# Shaping an antibody interface against ArdA

The starting design is an antibody Fv directed at the antirestriction protein ArdA from Leuconostoc. The model cannot settle on how it sits against the target, so its contacts are unknown. All structures and binding outcomes here are computational estimates, and none has been measured.

Target sequence: MIKFSEIKIFVGAVNVPSLGQWFTLPVSPNRVTQVLTEKGAIGSGTGNEEIIISDYEAPFKIDPYESIVKLNNMVESAKRAVENGVDEQTLADLYSHG

Starting design: VH: QVQLQQSGPELVRPGVSVKISCKGSGYTFTSYQIHWVKQSHAESLEWIGVIFTRNRIRNYNQKFKDKATMTVDISSSTAYLELARLTSEDSAIYYCAREAMGLDGLAYWGQGTLVTVSS VL: DIVMTQTPKFLLVSAGDKVTITCKASQSIANYLTWYQQKPGQSPKLLIYYANQRAAGVPDRFTGSGYGTDFTFTISTVQAEDLAVYFCQQDFGEEETFGGGTKVEIK

Structure prediction before any mutation:
């Protein structure tokens, strides 16, 4: 099972999903924008500012258009729950059904 | 040596607009984003927004969305902040700032531009 | 919108004292917290990034700690030149926010 502290997402441009980078959650949305801009994946005369999560390593399913802010909050909440004694496998099973 | 040089102080009447400049030197301008920060008094810093200089993607603090417009001129390595329909509440020091490579946090700051709106 | 609550607002201390400043975030910001020093008449200076990493050239008397919602900034032995306003800042959310500042005066 992938632990909540080890969750990674691959974020790329909608029109070239393979042009992107892996990020370990949590990650600042402005940092993701900077990295994809530096790679020329977004905004480089294409007019494309949209990103997609085209791959991930997580104990639950991640929607390709999911909010990075929402994912950050989910990951941080899950890590706090585990620190407070919630069983990590039980928590992962709960997120797998949502 | 990284340097952000801002335009000089502005003394204006209410209702006009001002445009503040921030010229970056000593680095590749399009490799870094520019942040704008308002300081109304010594204990009040407010983030206005960030502009990504390569592609002009902008992210504004919602409080400033109808007040501020961030632009860049890549050929002159200059970022701009335009403040519309000024009131006395807009009187402040305005800073531009830039991140260090690979870091979160604003490592390089302009000297600030004082905007004074007199009635 | 992430609110940063910084305390205390004001400290009057003697040289050699320990200074402790806290910032509390309205939701977890992980370790995306930065501390700045602003001396009178100067621009802000970055001291600490990622909650606990000292910027280059920053003396080791300045330290930061915390993760999630509760963050602490400490000056272990304050010096006269440390007279300044100190600010925290988060950049975890899409909008970045500063704390309300802490004015440190040396008597």
């Amino acid at each position: 099972m992938i632990k909540f502290s080890e969750i990674k997402i691959f974020v790329g441009a909608v029109n070239v999903p393979s042009l992107g980078q892996w990020f370990t959650l949590p990650v600042s949305p402005n940092r993701v924008t900077q990295v994809l801009t530096e790679k020329g994946a977004i905004g480089s005369g294409t007019g494309n500012e949209e990103i997609i999560i085209s791959d991930y390593e997580a104990p639950f399913k991640i929607d390709p258009y999911e909010s990075i802010v929402k994912l950050n909050n989910m990951v941080e909440s899950a890590k706090r729950a585990v620190e407070n004694g919630v069983d990590e496998q039980t928590l992962a099973d709960l997120y797998s059904h949502g | 040596q990284v340097q952000l040089q801002q335009s000089g102080p502005e003394l204006v009447r209410p209702g006009v607009s001002v445009k503040i400049s921030c010229k970056g030197s000593g680095y590749t301008f399009t490799s870094y984003q520019i942040h704008w920060v308002k300081q109304s008094h010594a204990e009040s810093l407010e983030w206005i927004g960030v502009i990504f200089t390569r592609n002009r993607i902008r992210n504004y603090n919602q409080k400033f969305k109808d007040k501020a417009t961030m632009t860049v001129d890549i050929s002159s390595s200059t970022a701009y902040l335009e403040l519309a329909r000024l009131t006395s509440e807009d009187s402040a020091i305005y800073y531009c700032a830039r991140e260090a490579m690979g870091l979160d946090g604003l490592a390089y700051w302009g000297q600030g531009t004082l905007v004074t709106v007199s009635s | 919108d992430i609110v940063m609550t910084q305390t205390p607002k004001f400290l009057l201390v003697s040289a050699g004292d320990k200074v402790t400043i806290t910032c509390k975030a309205s939701q977890s910001i992980a370790n995306y917290l930065t501390w700045y020093q602003q001396k009178p008449g100067q621009s802000p200076k970055l001291l600490i990034y990622y909650a606990n990493q000292r910027a280059a050239g920053v003396p080791d008397r300045f330290t930061g700690s915390g993760y999630g919602t509760d963050f602490t900034f400490t000056i272990s032995t304050v010096q006269a030149e440390d007279l300044a306003v100190y600010f925290c800042q988060q950049d975890f959310g899409e909008e970045e926010t500063f704390g309300g500042g802490t004015k440190v005066e040396i008597k």

Residues are numbered sequentially along each chain, without an antibody numbering scheme. Each trial mutates the best design so far, called the reference, and is compared with it.

## The light-chain loops and CDR-H2

Trial 1 makes light-chain A30W in CDR-L1, replacing an alanine with no known partner. The variant is predicted to bind worse. Its placement also stays uncertain, so no contact explains the cost of the bulky ring.

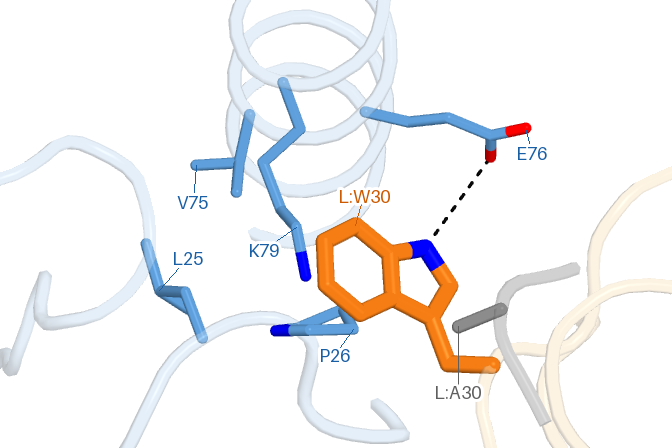
Light-chain A30W, with the old side chain in gray, the new one in orange, and target residues including Pro26, Glu76 and Lys79 in blue. Each close-up shows one of several predicted models, with close polar atoms joined by dashes; the description keeps to bonds found in a majority of the models.

Trial 2 exchanges a polar amide in CDR-H2 for a hydrophobic group of similar size, through heavy-chain N55L. By the model, this design is less likely to bind. Neither version docks reliably enough to show why.

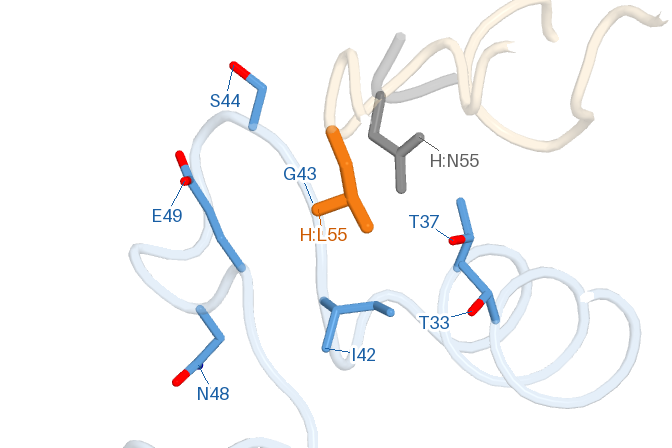
Heavy-chain N55L, with target residues including Thr33, Thr37, Ile42 and Gly43.

In trial 3, light-chain E94I removes a negative charge from CDR-L3. The result is inferior by the score, again without a dependable pose to interpret.

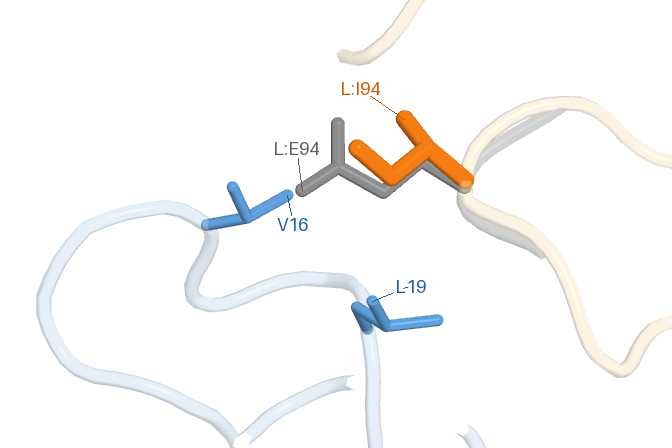
Light-chain E94I near target Val16 and Leu19, with the old binder laid onto the new pose.

Trial 4 turns an aromatic CDR-L1 residue into an acid with light-chain Y32E. Predicted binding is worse, and the contacts remain unresolved.

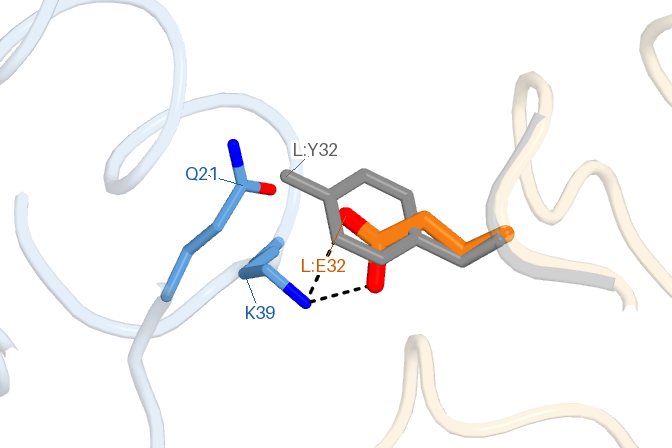
Light-chain Y32E near target Gln21 and Lys39, with the old binder superimposed on the new pose.

Trial 5 gives the same position a branched aliphatic side chain with light-chain Y32I. This design is predicted to bind better and becomes the reference. A defined pose emerges, with light-chain Ile32 resting against target Pro26, Val27 and Ser28. A compact hydrophobic group probably suits this largely nonpolar loop better than a long ring or a charge does.

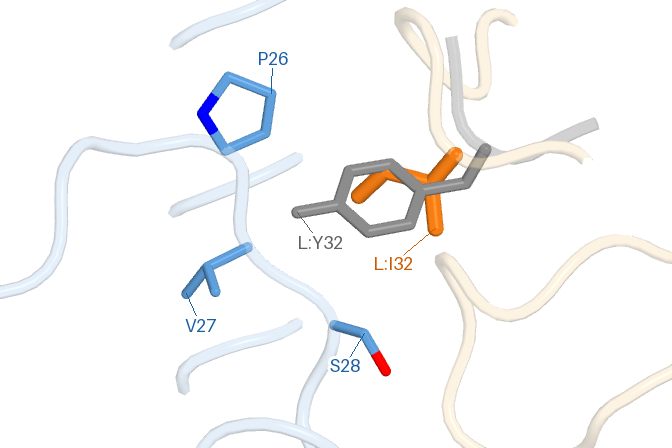
Light-chain Y32I beside target Pro26, Val27 and Ser28.

## Around the target's helices

Trial 6 combines heavy-chain N59R with light-chain Q27R. Heavy-chain Asn59 grazes target Asn30, while light-chain Gln27 hydrogen-bonds to target Asn73. Predicted binding is about the same, so the reference stays. Heavy-chain Arg59 bonds to target Asn30 and Thr33, but light-chain Arg27 gives up the bond to Asn73. Gains and losses, here and nearby, may cancel.

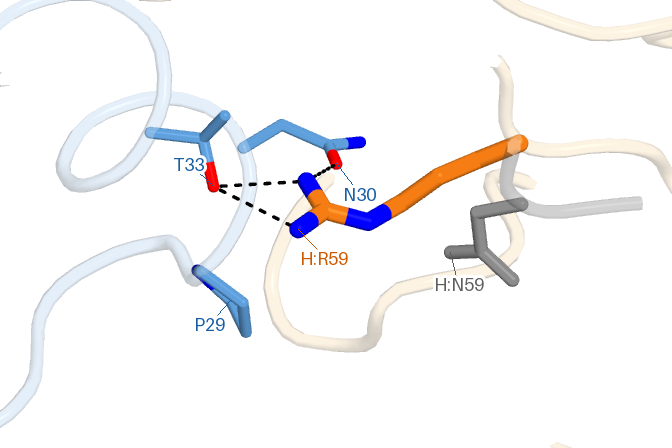
Heavy-chain N59R with target Pro29, Asn30 and Thr33.

Trial 7 pairs heavy-chain M101D with light-chain F92Y. The methionine only brushes target Glu38, whereas the phenylalanine lies against target Pro26, Asn72, Asn73 and Glu76. The pair is superior by the score, and both mutations carry forward. Light-chain Tyr92 still packs against the helix and adds hydrogen bonds to the backbone of target Asn72 and Asn73 and to the Asn73 side chain. Heavy-chain Asp101 finds no lasting partner. The added hydroxyl is a plausible cause, though neither mutation is tested alone.

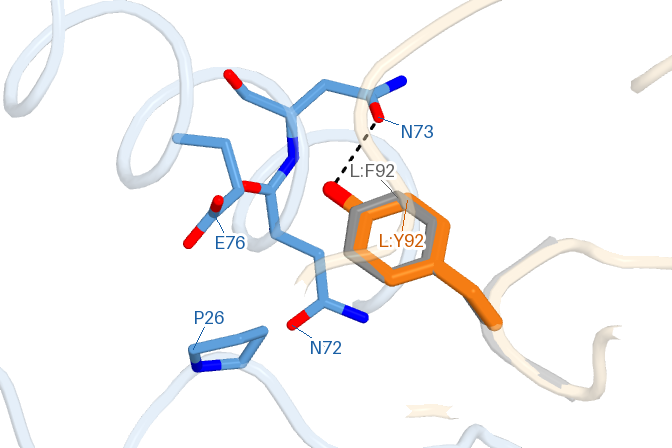
Light-chain F92Y with target Pro26, Asn72, Asn73 and Glu76.

## The hydrophobic contacts and the CDR3 loops

Trial 8 makes heavy-chain I57V and light-chain I32Y. Heavy-chain Ile57 contacts target Thr33 and Ile42, and light-chain Ile32 now leans on target Val27. The variant is predicted to bind far worse. The model can no longer place it with confidence, perhaps because two hydrophobic contacts are disturbed at once.

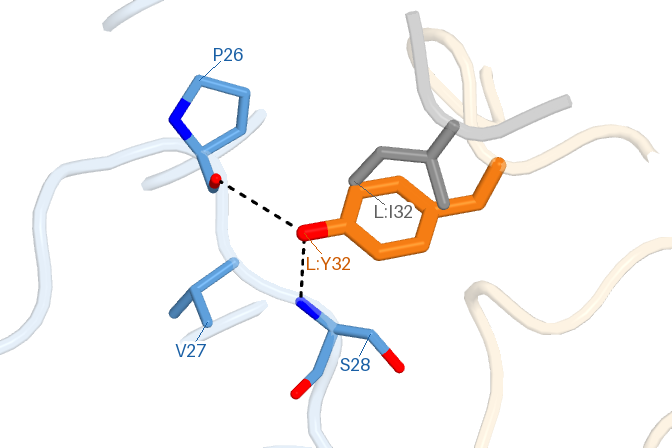
Light-chain I32Y with target Pro26, Val27 and Ser28.

Trial 9 introduces heavy-chain A100D and light-chain E95P, at CDR3 positions that make no consistent contact with the target. By the model, binding is far less likely. The pose becomes uncertain, which direct contacts do not explain. The new charge or the rigid proline might distort loops that position other residues.

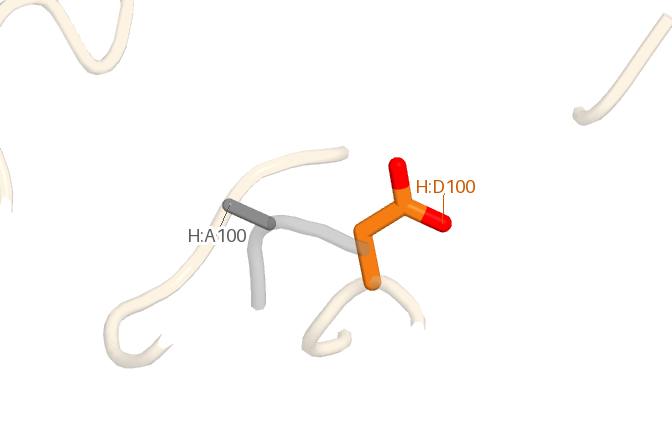
Heavy-chain A100D, with no target residue close enough to be drawn.

Trial 10 joins heavy-chain Q33E to light-chain D91T. The glutamine scarcely reaches target Asn30 and Gln34. The aspartate bonds to target Ser28 through its backbone, and to Ser28 and Asn30 through its side chain. This design is more likely to bind, by the model, and becomes the reference.

Heavy-chain Glu33 packs against target Gln34 and bonds to it through its own backbone, while light-chain Thr91 keeps only the backbone bond to target Ser28. Nearby, heavy-chain Phe52 gains contact with target Thr37, and light-chain Glu94 with target Pro29 and Asn30. The pair may seat the antibody more snugly along this helix, but their contributions cannot be separated.

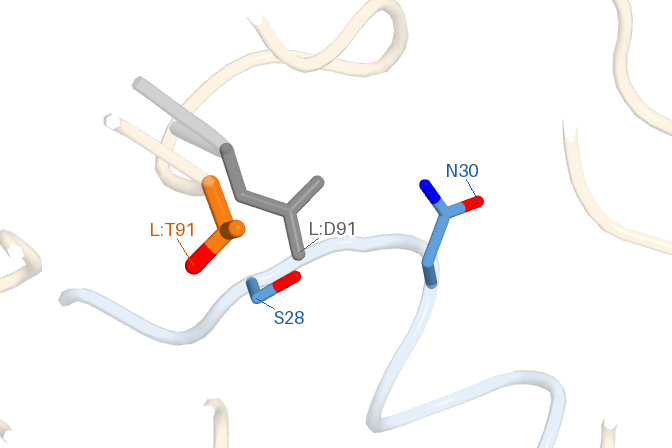
Light-chain D91T with target Ser28 and Asn30.

## CDR-L1, CDR-H2 and the target's loops

Trial 11 combines light-chain I32Y and T91S. Ile32 touches target Val27, and the Thr91 backbone bonds to target Ser28. The combination is inferior by the score. Light-chain Ser91 preserves that bond, and Tyr32 spreads over target Pro26 to Ser28, bonding to the Pro26 backbone. However, heavy-chain Phe52 loses target Thr37, suggesting that a local gain comes at the expense of fit elsewhere.

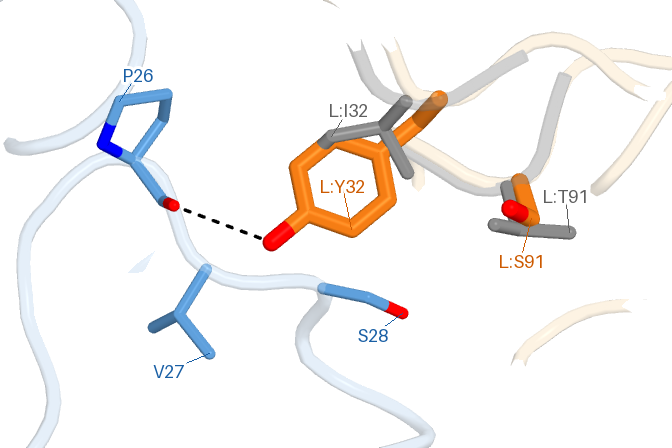
Light-chain I32Y and T91S with target Pro26, Val27 and Ser28.

Trial 12 makes heavy-chain N55R and I57V. Asn55 hydrogen-bonds to target Thr37 and the Ile42 backbone and lies against Gly43, while Ile57 covers target Thr33, Ile42 and Glu49. The variant is predicted to bind worse. Heavy-chain Arg55 has no stable partner, Val57 only skims target Thr33, and heavy-chain Glu99 and Asp104 lose their salt bridges to target Arg31. Arginine may be too long for its site and valine too short.

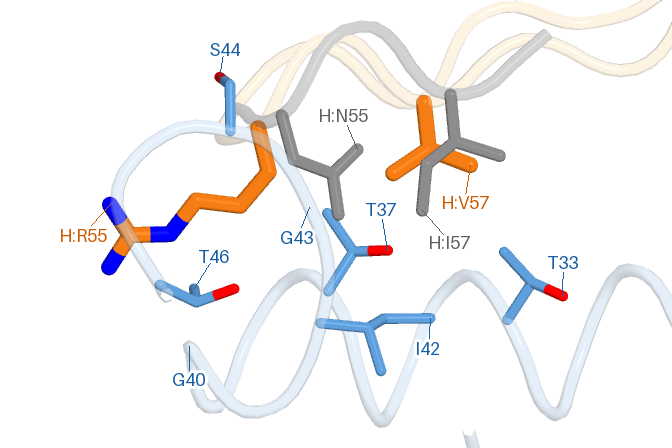
Heavy-chain N55R and I57V, with target residues including Thr33, Thr37, Ile42 and Gly43.

Trial 13 makes light-chain I32Y alone, replacing the isoleucine that rests on target Val27. By the model, the design is far less likely to bind. The tyrosine contacts target Val27 and Ser28 and bonds to the Ser28 backbone. Yet heavy-chain Ser31 and Glu33 lose their bonds to target Gln34, and heavy-chain Asn55 its packing against Thr37. The larger ring probably shifts the whole Fv, loosening the heavy chain's hold.

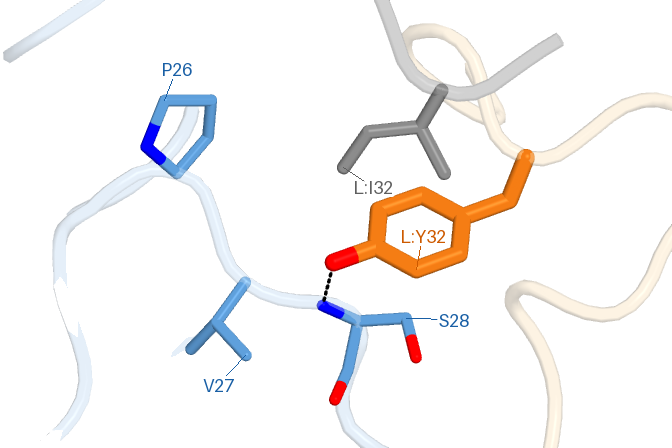
Light-chain I32Y beside target Pro26, Val27 and Ser28.

## The CDR1 serines and the heavy-chain face

Trial 14 pairs heavy-chain S31I with light-chain S28R. The heavy-chain serine bonds to target Gln34 through its backbone, and the light-chain serine touches and bonds to target Glu76. The score is essentially unchanged, and the reference stays. Heavy-chain Ile31 retains the backbone bond. Light-chain Arg28 forms a salt bridge with target Glu76 but also approaches target Arg80, and heavy-chain Asp104 loses its bridge to target Arg31. The repulsion and the lost bridge may offset the new attraction.

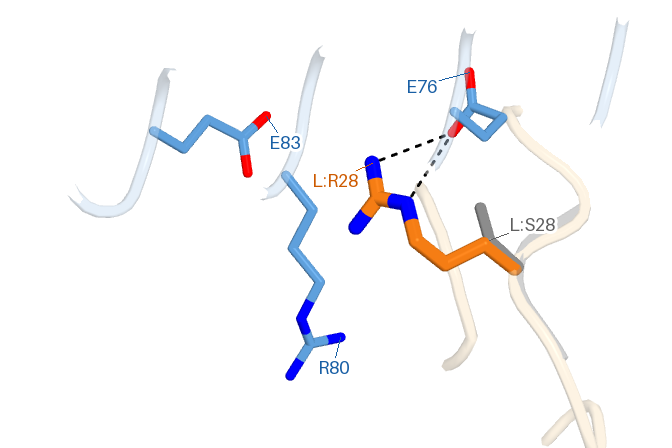
Light-chain S28R with target Glu76, Arg80 and Glu83.

Trial 15 introduces heavy-chain S31Y and I57T. Ser31 has its backbone bond to target Gln34, and Ile57 sits against target Thr33, Ile42 and Glu49. Predicted binding is far worse. Heavy-chain Tyr31 keeps the bond and reaches target Glu38, but Thr57 makes no sustained contact, and heavy-chain Phe52 and Asn55 lose target Thr37. A smaller, polar residue at position 57 may undermine CDR-H2, although the tyrosine could share the blame.

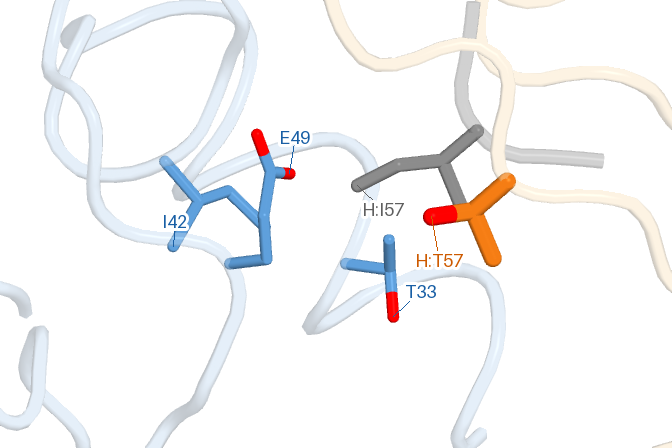
Heavy-chain I57T with target Thr33, Ile42 and Glu49.

Trial 16 makes heavy-chain F52L and L103Y. Phe52 spans target Asn30, Thr33, Gln34 and Thr37, and the Leu103 backbone bonds to target Arg31. The variant is inferior by the score. Heavy-chain Leu52 reaches only target Thr33 and Ile42, and Tyr103 hardly meets Arg31. CDR-H1 gains some contacts, but heavy-chain Asn55 loses its hydrogen bonds. Leucine may cover the helix less well than a flat ring, though either mutation could be responsible.

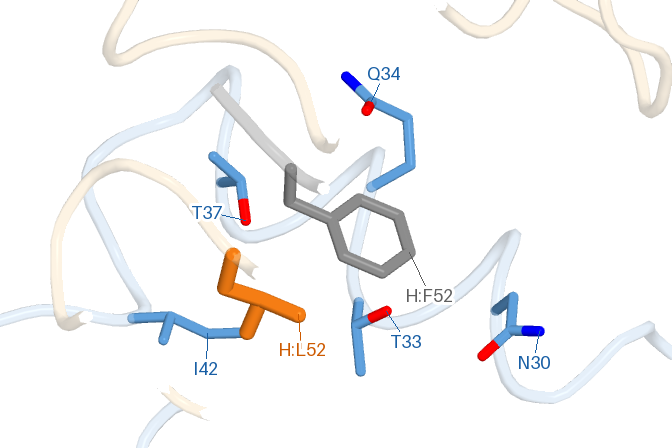
Heavy-chain F52L with target Asn30, Thr33, Gln34, Thr37 and Ile42.

## The whole interface

The best design is the reference from trial 10, carrying heavy-chain Q33E and M101D and light-chain Y32I, D91T and F92Y. It is predicted to bind far better than the start, with a confidently modelled interface.

Final design: VH: QVQLQQSGPELVRPGVSVKISCKGSGYTFTSYEIHWVKQSHAESLEWIGVIFTRNRIRNYNQKFKDKATMTVDISSSTAYLELARLTSEDSAIYYCAREADGLDGLAYWGQGTLVTVSS VL: DIVMTQTPKFLLVSAGDKVTITCKASQSIANILTWYQQKPGQSPKLLIYYANQRAAGVPDRFTGSGYGTDFTFTISTVQAEDLAVYFCQQTYGEEETFGGGTKVEIK

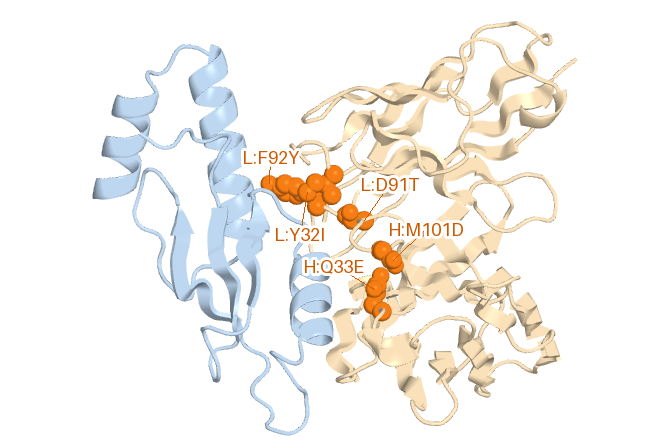
The final complex, with the target in pale blue, the binder in pale orange, and side chains that differ from the start as orange spheres.

On the light chain, the predictions favor a compact hydrophobic residue at position 32 against target Val27, the only gain traced to a single mutation. They also favor a design with Tyr92, whose ring and hydroxyl suit target Asn72 and Asn73, and Thr91, whose backbone meets target Ser28.

On the heavy chain, the favored arrangement puts Glu33 against target Gln34, an aromatic ring at 52 along the same helix, a short amide at 55 beside target Thr37, and isoleucine at 57 against target Ile42. Acidic residues at heavy-chain 99 and 104 pair with target Arg31.

The predictions argue against tyrosine or glutamate at light-chain 32 and leucine or arginine at heavy-chain 55. Tryptophan at light-chain 30 and isoleucine at light-chain 94 also fare poorly, though only the starting background is tested. Paired mutations suggest caution about shrinking heavy-chain 52 or 57, or putting aspartate at heavy-chain 100 with proline at light-chain 95. Overall, the model favors side chains that let both chains stay seated together over those that simply add a local contact.